# Mutational analysis of a minibinder against a PIN domain protein

The binder covered a largely helical surface of a PIN domain-containing protein from Bacteria candidate phyla, where aromatic side chains lay among lysines, an arginine and an aspartate. All structures and binding effects below were computed, so each is a prediction rather than a measurement.

Target sequence: MKVFFDTGAFIALFVSQEKYHKQVAKKYDFYRNQRALFYTSYYILDELFTRFIYDFGAKATEKVINLLVKSIEKEEIKVLDIDEETFKKSLNILSKFSEHKISFTDATTYTLFKDLKLDEVFTLDSDFKKIGLKTSF

Starting binder, 68 residues: NPSEASEEERAAATRRKLEGLGFDEAEADALIEFILRRMGGDASRAYRTYIDSEGEFPAAIVDWAMEQ

In silico complex, binder last:
Amino acid sequence: MKVFFDTGAFIALFVSQEKYHKQVAKKYDFYRNQRALFYTSYYILDELFTRFIYDFGAKATEKVINLLVKSIEKEEIKVLDIDEETFKKSLNILSKFSEHKISFTDATTYTLFKDLKLDEVFTLDSDFKKIGLKTSF
Amino acid sequence: NPSEASEEERAAATRRKLEGLGFDEAEADALIEFILRRMGGDASRAYRTYIDSEGEFPAAIVDWAMEQ
Repeated sequence: MKVFFDTGAFIALFVSQEKYHKQVAKKYDFYRNQRALFYTSYYILDELFTRFIYDFGAKATEKVINLLVKSIEKEEIKVLDIDEETFKKSLNILSKFSEHKISFTDATTYTLFKDLKLDEVFTLDSDFKKIGLKTSF
Repeated sequence: NPSEASEEERAAATRRKLEGLGFDEAEADALIEFILRRMGGDASRAYRTYIDSEGEFPAAIVDWAMEQ
């Protein structure tokens, strides 16, 4: 099973005070038990680290960075690049779903999901389901 | 009765796991103490709650870091 890790899922997993932390932690345990292959993108990590430093401070952000770097080194999660072809496709996706007001990062997630034939988006955001992607919840 | 050895084995395994994540010895000991305090000194419950769950382990690290 190939799972794309969204910004909201990362935050809810890492921050015990998040409203849906327990549900996200249990879903992550389920994915790990199923030996899921995890994917994310550099645009997701940009959002994640930016929100973390702003909302949770430097020390917490350092540990999140360390956790992710080690997971990448162990090949537990693959970080996907947004190359020119993916970027151009995502501009079309942004237009296609303009009524849903998805972010450009969401449009890049859609593009990567389809191009790599991923199975689920690990997310708390209902917008992915509305644009036709299978989601964790 | 090997109950103390079991806790010592859990602590040693946890330190190795944290060392693999870039913790030094002092940080790893501090995290173990942190989760023990949260469970009122109940080591079995602390390890089950925070270490044995892949989903709760990252949050325990982040909670500890936010208190530093």

Binder helix 4 lay against target F14, F52 and F56, and the preceding loop met target Y28, D29 and R32. Binder helices 1 and 2 reached the region around target K63 and K70. All mutations were in the binder, and each mutant was compared with its parent, the best design up to that point.

## 1. E54->L + G55->V + W64->S

In silico, this mutant's affinity fell far below the parent's. Loop residue E54 had formed a salt bridge with target R32, the backbones of E54 and G55 had hydrogen-bonded to target D29, and W64 in helix 4 had rested on target K63. The mutations removed a charge, crowded the loop and stripped away an aromatic ring. No reliable binding mode emerged, and their effects could not be separated.

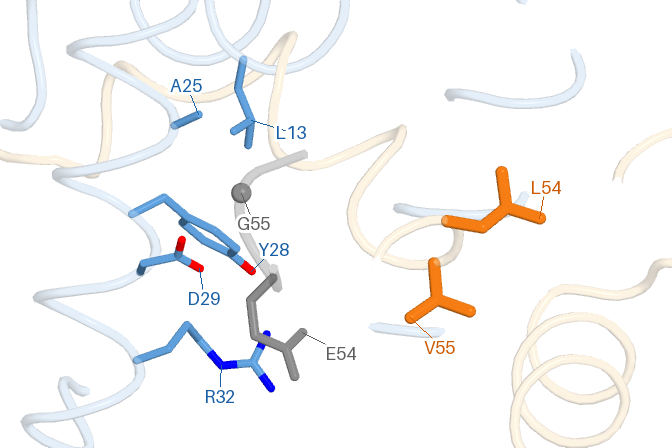
E54->L and G55->V overlaid on the parent's pose near target Y28, D29 and R32, with old side chains gray, new ones orange and target residues blue. Each close-up shows one of several predicted models, with close polar atoms joined by dashes; only those that persist from model to model count as bonds in the text.

## 2. E56->K

Grafting E56->K onto the parent greatly loosened its predicted grip. E56, in helix 4, had a hydrogen bond to target H21 and a salt bridge with target K22. The mutant could not be placed with confidence, probably because the charge reversal turned attraction to K22 into repulsion.

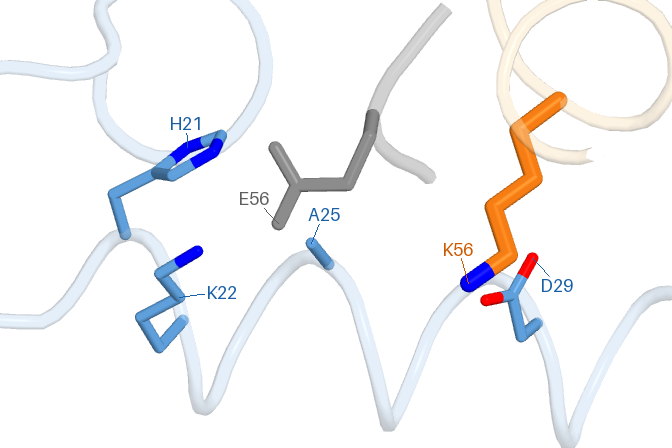
E56->K overlaid on the parent's pose beside target H21 and K22.

## 3. E27->V + E54->N + E56->D

With these substitutions, the design became a much weaker binder in the model. E27 in helix 2 and E54 lost the charges that had paired with target K63 and R32, while the acid facing target K22 was shortened. Any of these changes could have left the pose as uncertain as it was.

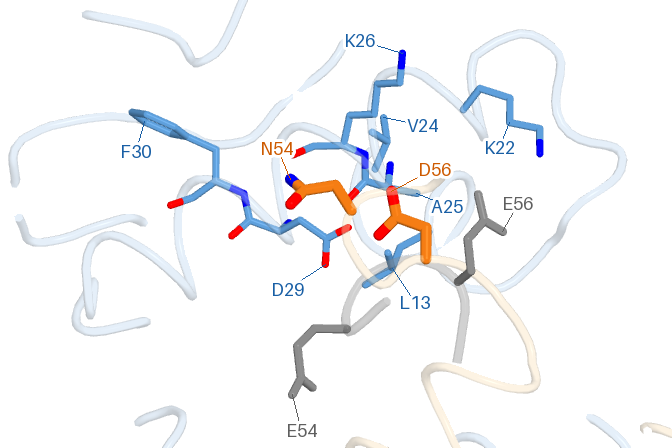
E56->D and E54->N overlaid on the parent's pose near target K22, A25 and D29.

## 4. A59->L

The predicted binding outlook for A59->L was strongly negative. The small A59 of helix 4 had sat against target S16, and the mutant had no dependable docking position. Leucine was probably too bulky for so close an approach.

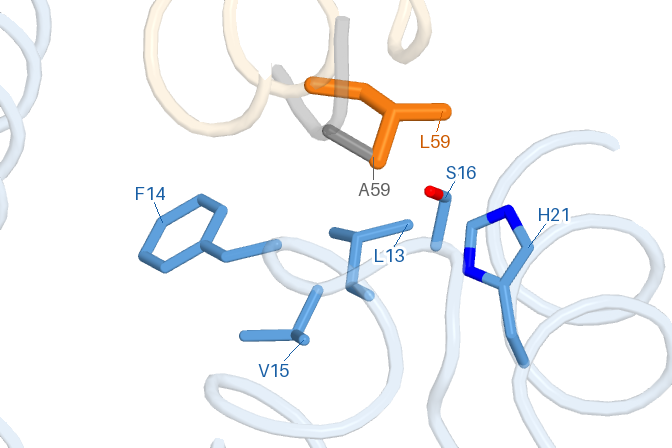
A59->L beside target F14, V15 and S16.

## 5. L21->A + E27->Q + M66->L

This mutant was expected to bind far less strongly. L21 in helix 1 had contacted target L67 and K70, E27 had paired with target K63, and M66 in helix 4 had touched target F56. Trimming the leucine, neutralizing the acid and replacing flexible methionine with a branched side chain together left no convincing complex.

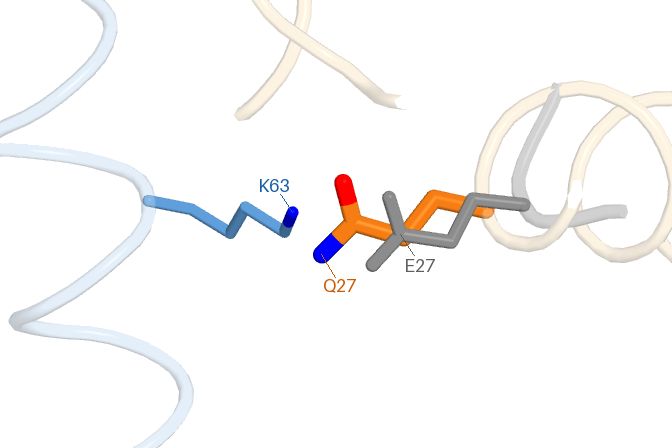
E27->Q overlaid on the parent's pose beside target K63.

## 6. L21->M + G22->A + E54->K

By prediction, these mutations left the binder holding the target much less tightly. Its placement was unresolved. Methionine kept position 21 hydrophobic, and loop residue G22 had only grazed target K70. Putting lysine where E54 had paired with target R32 was a plausible cause, though it was not tested alone.

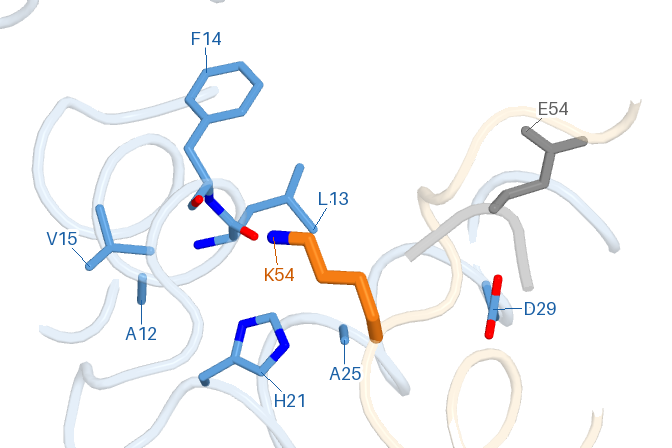
E54->K overlaid on the parent's pose near target A25 and D29.

## 7. E27->S + E56->Y + Q68->L

Computed affinity declined sharply for this mutant. Neither serine nor tyrosine could preserve the salt bridges to target K63 and K22, and the terminal Q68, which had lain against target K59, became nonpolar. The lost charges may explain why no trustworthy pose was found.

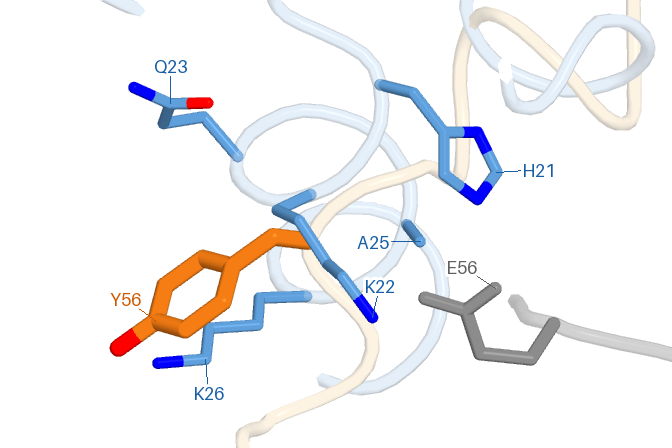
E56->Y overlaid on the parent's pose near target H21 and K22.

## 8. E54->M + I61->M + Q68->M

Introducing these methionines markedly weakened the modelled grip. Position 54 lost its charge opposite target R32, helix 4 lost the branched I61 that had fitted against target K63 and L67, and the residue at target K59 changed. The binding geometry became uncertain, with no single mutation identifiable as the cause.

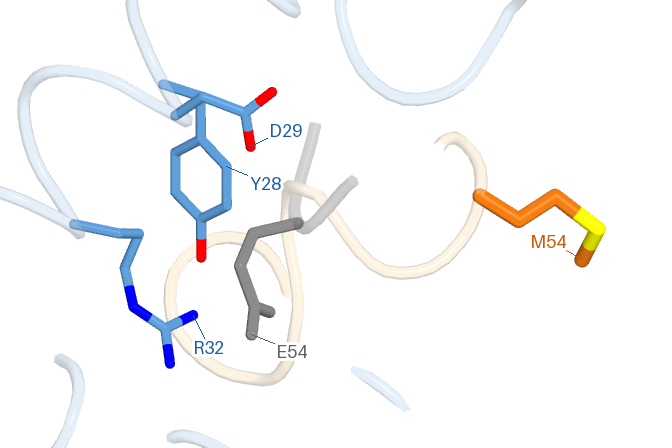
E54->M overlaid on the parent's pose beside target Y28, D29 and R32.

## 9. F23->W

With F23->W swapped in, the design became a stronger predicted binder. This loop position lay against target K63 both before and after. The larger indole ring may have covered more of the lysine's aliphatic stem, although no new partner appeared. The mutant became the parent.

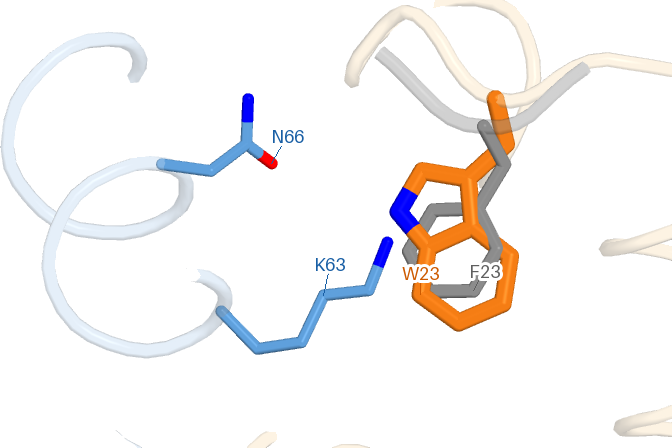
F23->W beside target K63 and N66.

## 10. S6->T + L36->I + E54->D

The computed outlook for binding was positive for this combination. Neither position 6, in a loop, nor position 36, in helix 2, touched the target consistently before or after. D54 retained the contact with target Y28, the backbone hydrogen bond to target D29 and the salt bridge with target R32, but brought its charge close to that of D29. These contacts did not explain the gain, and no mutation could be credited individually. All three were carried forward in the new parent.

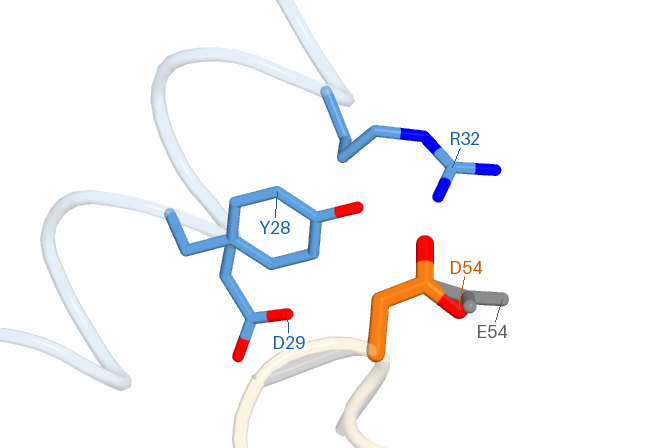
E54->D beside target Y28, D29 and R32.

## 11. G55->K

The G55->K mutant was predicted to bind far less strongly. G55 had hydrogen-bonded to target D29 through its backbone. Although lysine could in principle pair with that aspartate, no credible pose resulted, suggesting that the loop needed glycine's small size or conformational freedom.

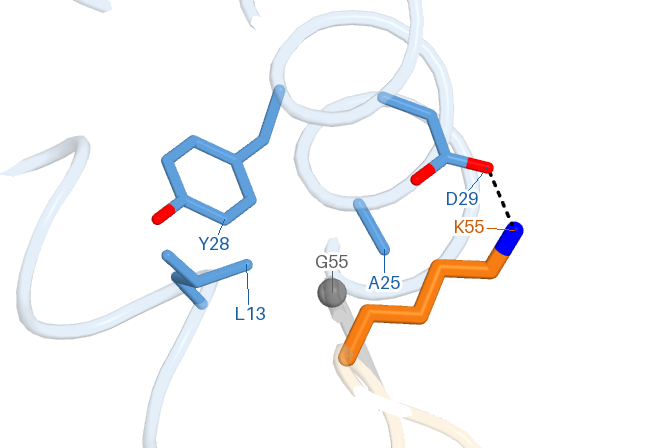
G55->K near target A25, Y28 and D29.

## 12. S44->A

In the model, S44->A left the binder holding the target about as tightly. Neither residue at this helix 3 position made a lasting target contact, consistent with the neutral result. The mutation was not retained.

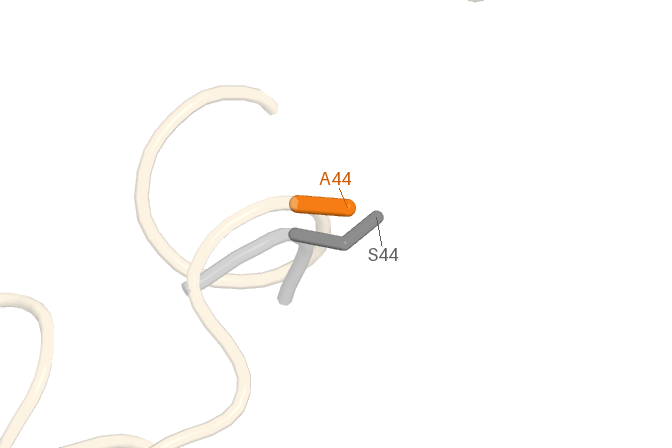
S44->A, with no target residue near enough to be drawn.

## 13. G20->Q + D54->H + A65->D

In silico, affinity dropped far below the parent's. G20 in helix 1 had only skimmed target K70, D54 had paired with target R32, and A65 in helix 4 had nestled against target K59, A60 and K63. Losing the salt bridge or forcing a carboxylate into the alanine's space could each account for the poorly defined complex.

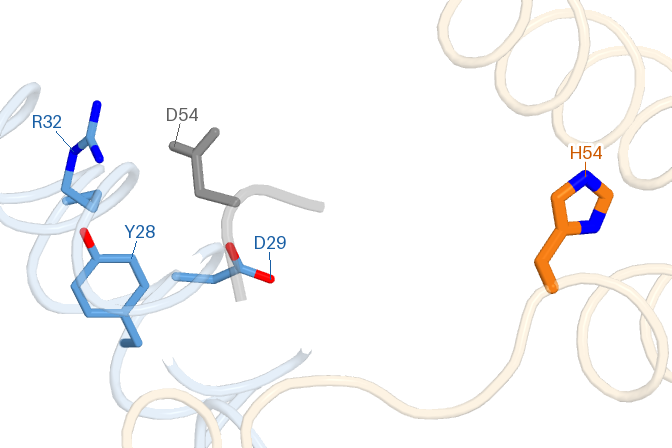
D54->H overlaid on the parent's pose beside target Y28, D29 and R32.

## 14. S53->G

Grafting S53->G onto the parent loosened its predicted grip. Loop residue S53 had hydrogen-bonded to target D29, which glycine hardly reached. Binder L21 and Q68 gained contacts with target L67 and K59, respectively, but these apparently did not compensate.

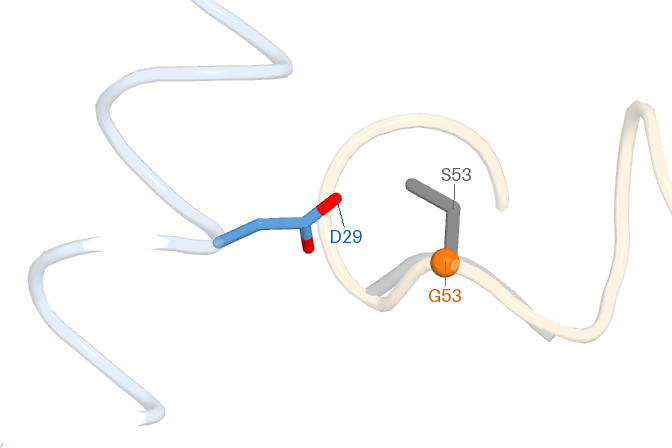
S53->G beside target D29.

## 15. G20->S + L21->V + D63->L

These substitutions produced a far weaker binder by prediction. G20 had been marginal at target K70, whereas L21 had lain against it and made a backbone hydrogen bond to target N66. Valine shortened that side chain, and leucine could not replace the hydrogen bond from D63, in helix 4, to target S16. The mutant's position was indeterminate, as was each mutation's share of the loss.

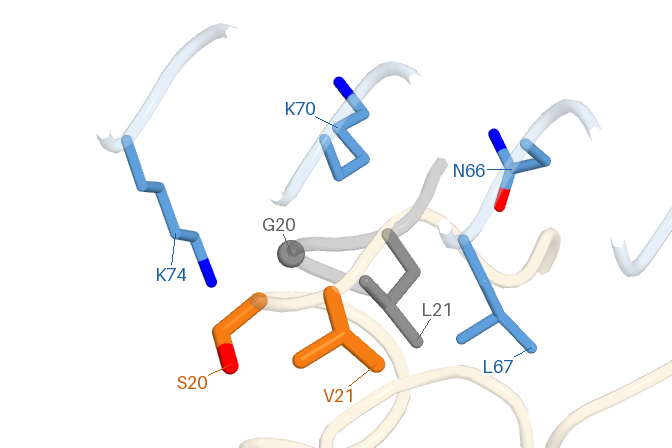
L21->V and G20->S overlaid on the parent's pose near target N66, L67 and K70.

## 16. G55->M

The modelled binding outlook for G55->M was strongly negative. Methionine contacted target A25, Y28 and D29, but the backbone hydrogen bond to D29 disappeared. Binder S53 also lost its bond to D29, binder D54 left target Y28, and binder L21 lost its bond to target N66. Together with G55->K, this suggested that a long side chain here displaced the loop.

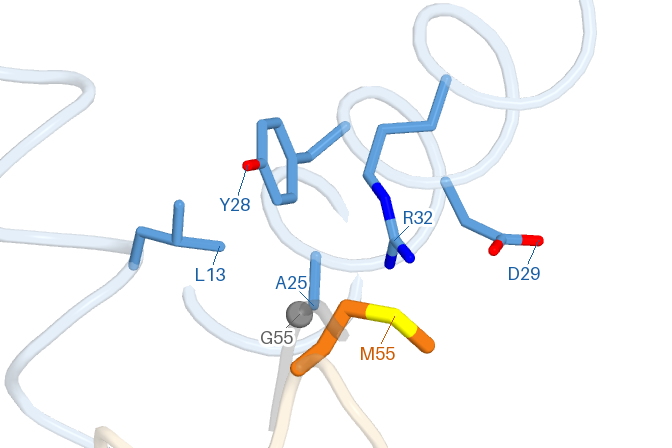
G55->M near target A25, Y28 and D29.

## 17. E7->V

The E7->V mutant was expected to bind less strongly. This helix 1 position had no persistent target contact in either form, while binder L21 and Q68 gained contacts with target L67 and K59. The contacts did not explain the decline.

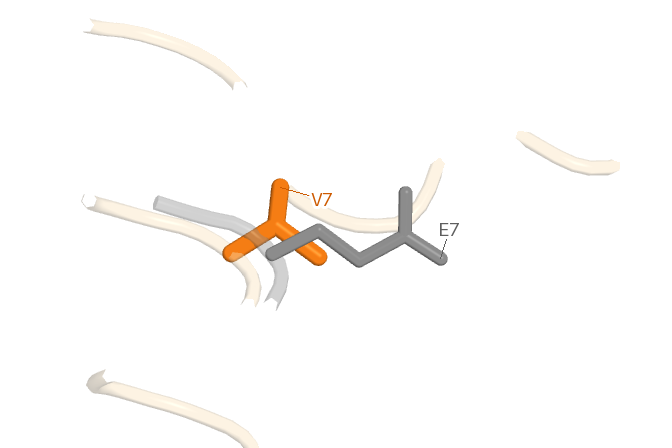
E7->V, with no target residue near enough to be drawn.

## Final design and target preferences

The best design was mutant 10, carrying S6->T + F23->W + L36->I + E54->D. It had a confidently modelled interface and better predicted binding than the starting binder.

Final sequence: NPSEATEEERAAATRRKLEGLGWDEAEADALIEFIIRRMGGDASRAYRTYIDSDGEFPAAIVDWAMEQ

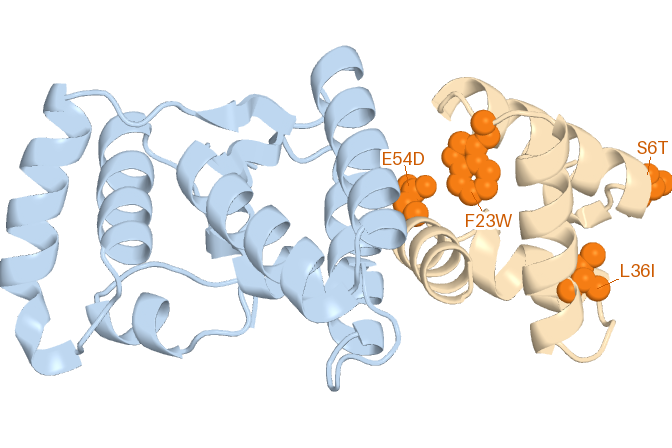
The final complex, with the target pale blue, the binder pale orange and side chains differing from the start as orange spheres.

The predictions favored a compact, hydrogen-bonding loop at target D29, with serine at binder position 53 and glycine at 55. They also favored glutamate at 56 opposite target K22, small alanine at 59 against target S16, and tryptophan over phenylalanine at 23 against target K63. Each preference rested on a single-mutation comparison.

Acids at binder positions 27 and 54, facing target K63 and R32, also appeared useful. Every mutant that removed either fared badly, though always alongside other changes. The remaining interface was not probed one residue at a time. There, binder P58, V62 and M66 covered the target phenylalanines, L21, I61 and A65 gave nonpolar contacts around target K59 to K70, and D63 hydrogen-bonded to target S16.

The predictions argued against long side chains at binder position 55, bulk at 59, a positive charge at 56, and giving up the hydrogen bonds to target D29 in exchange for more nonpolar contact.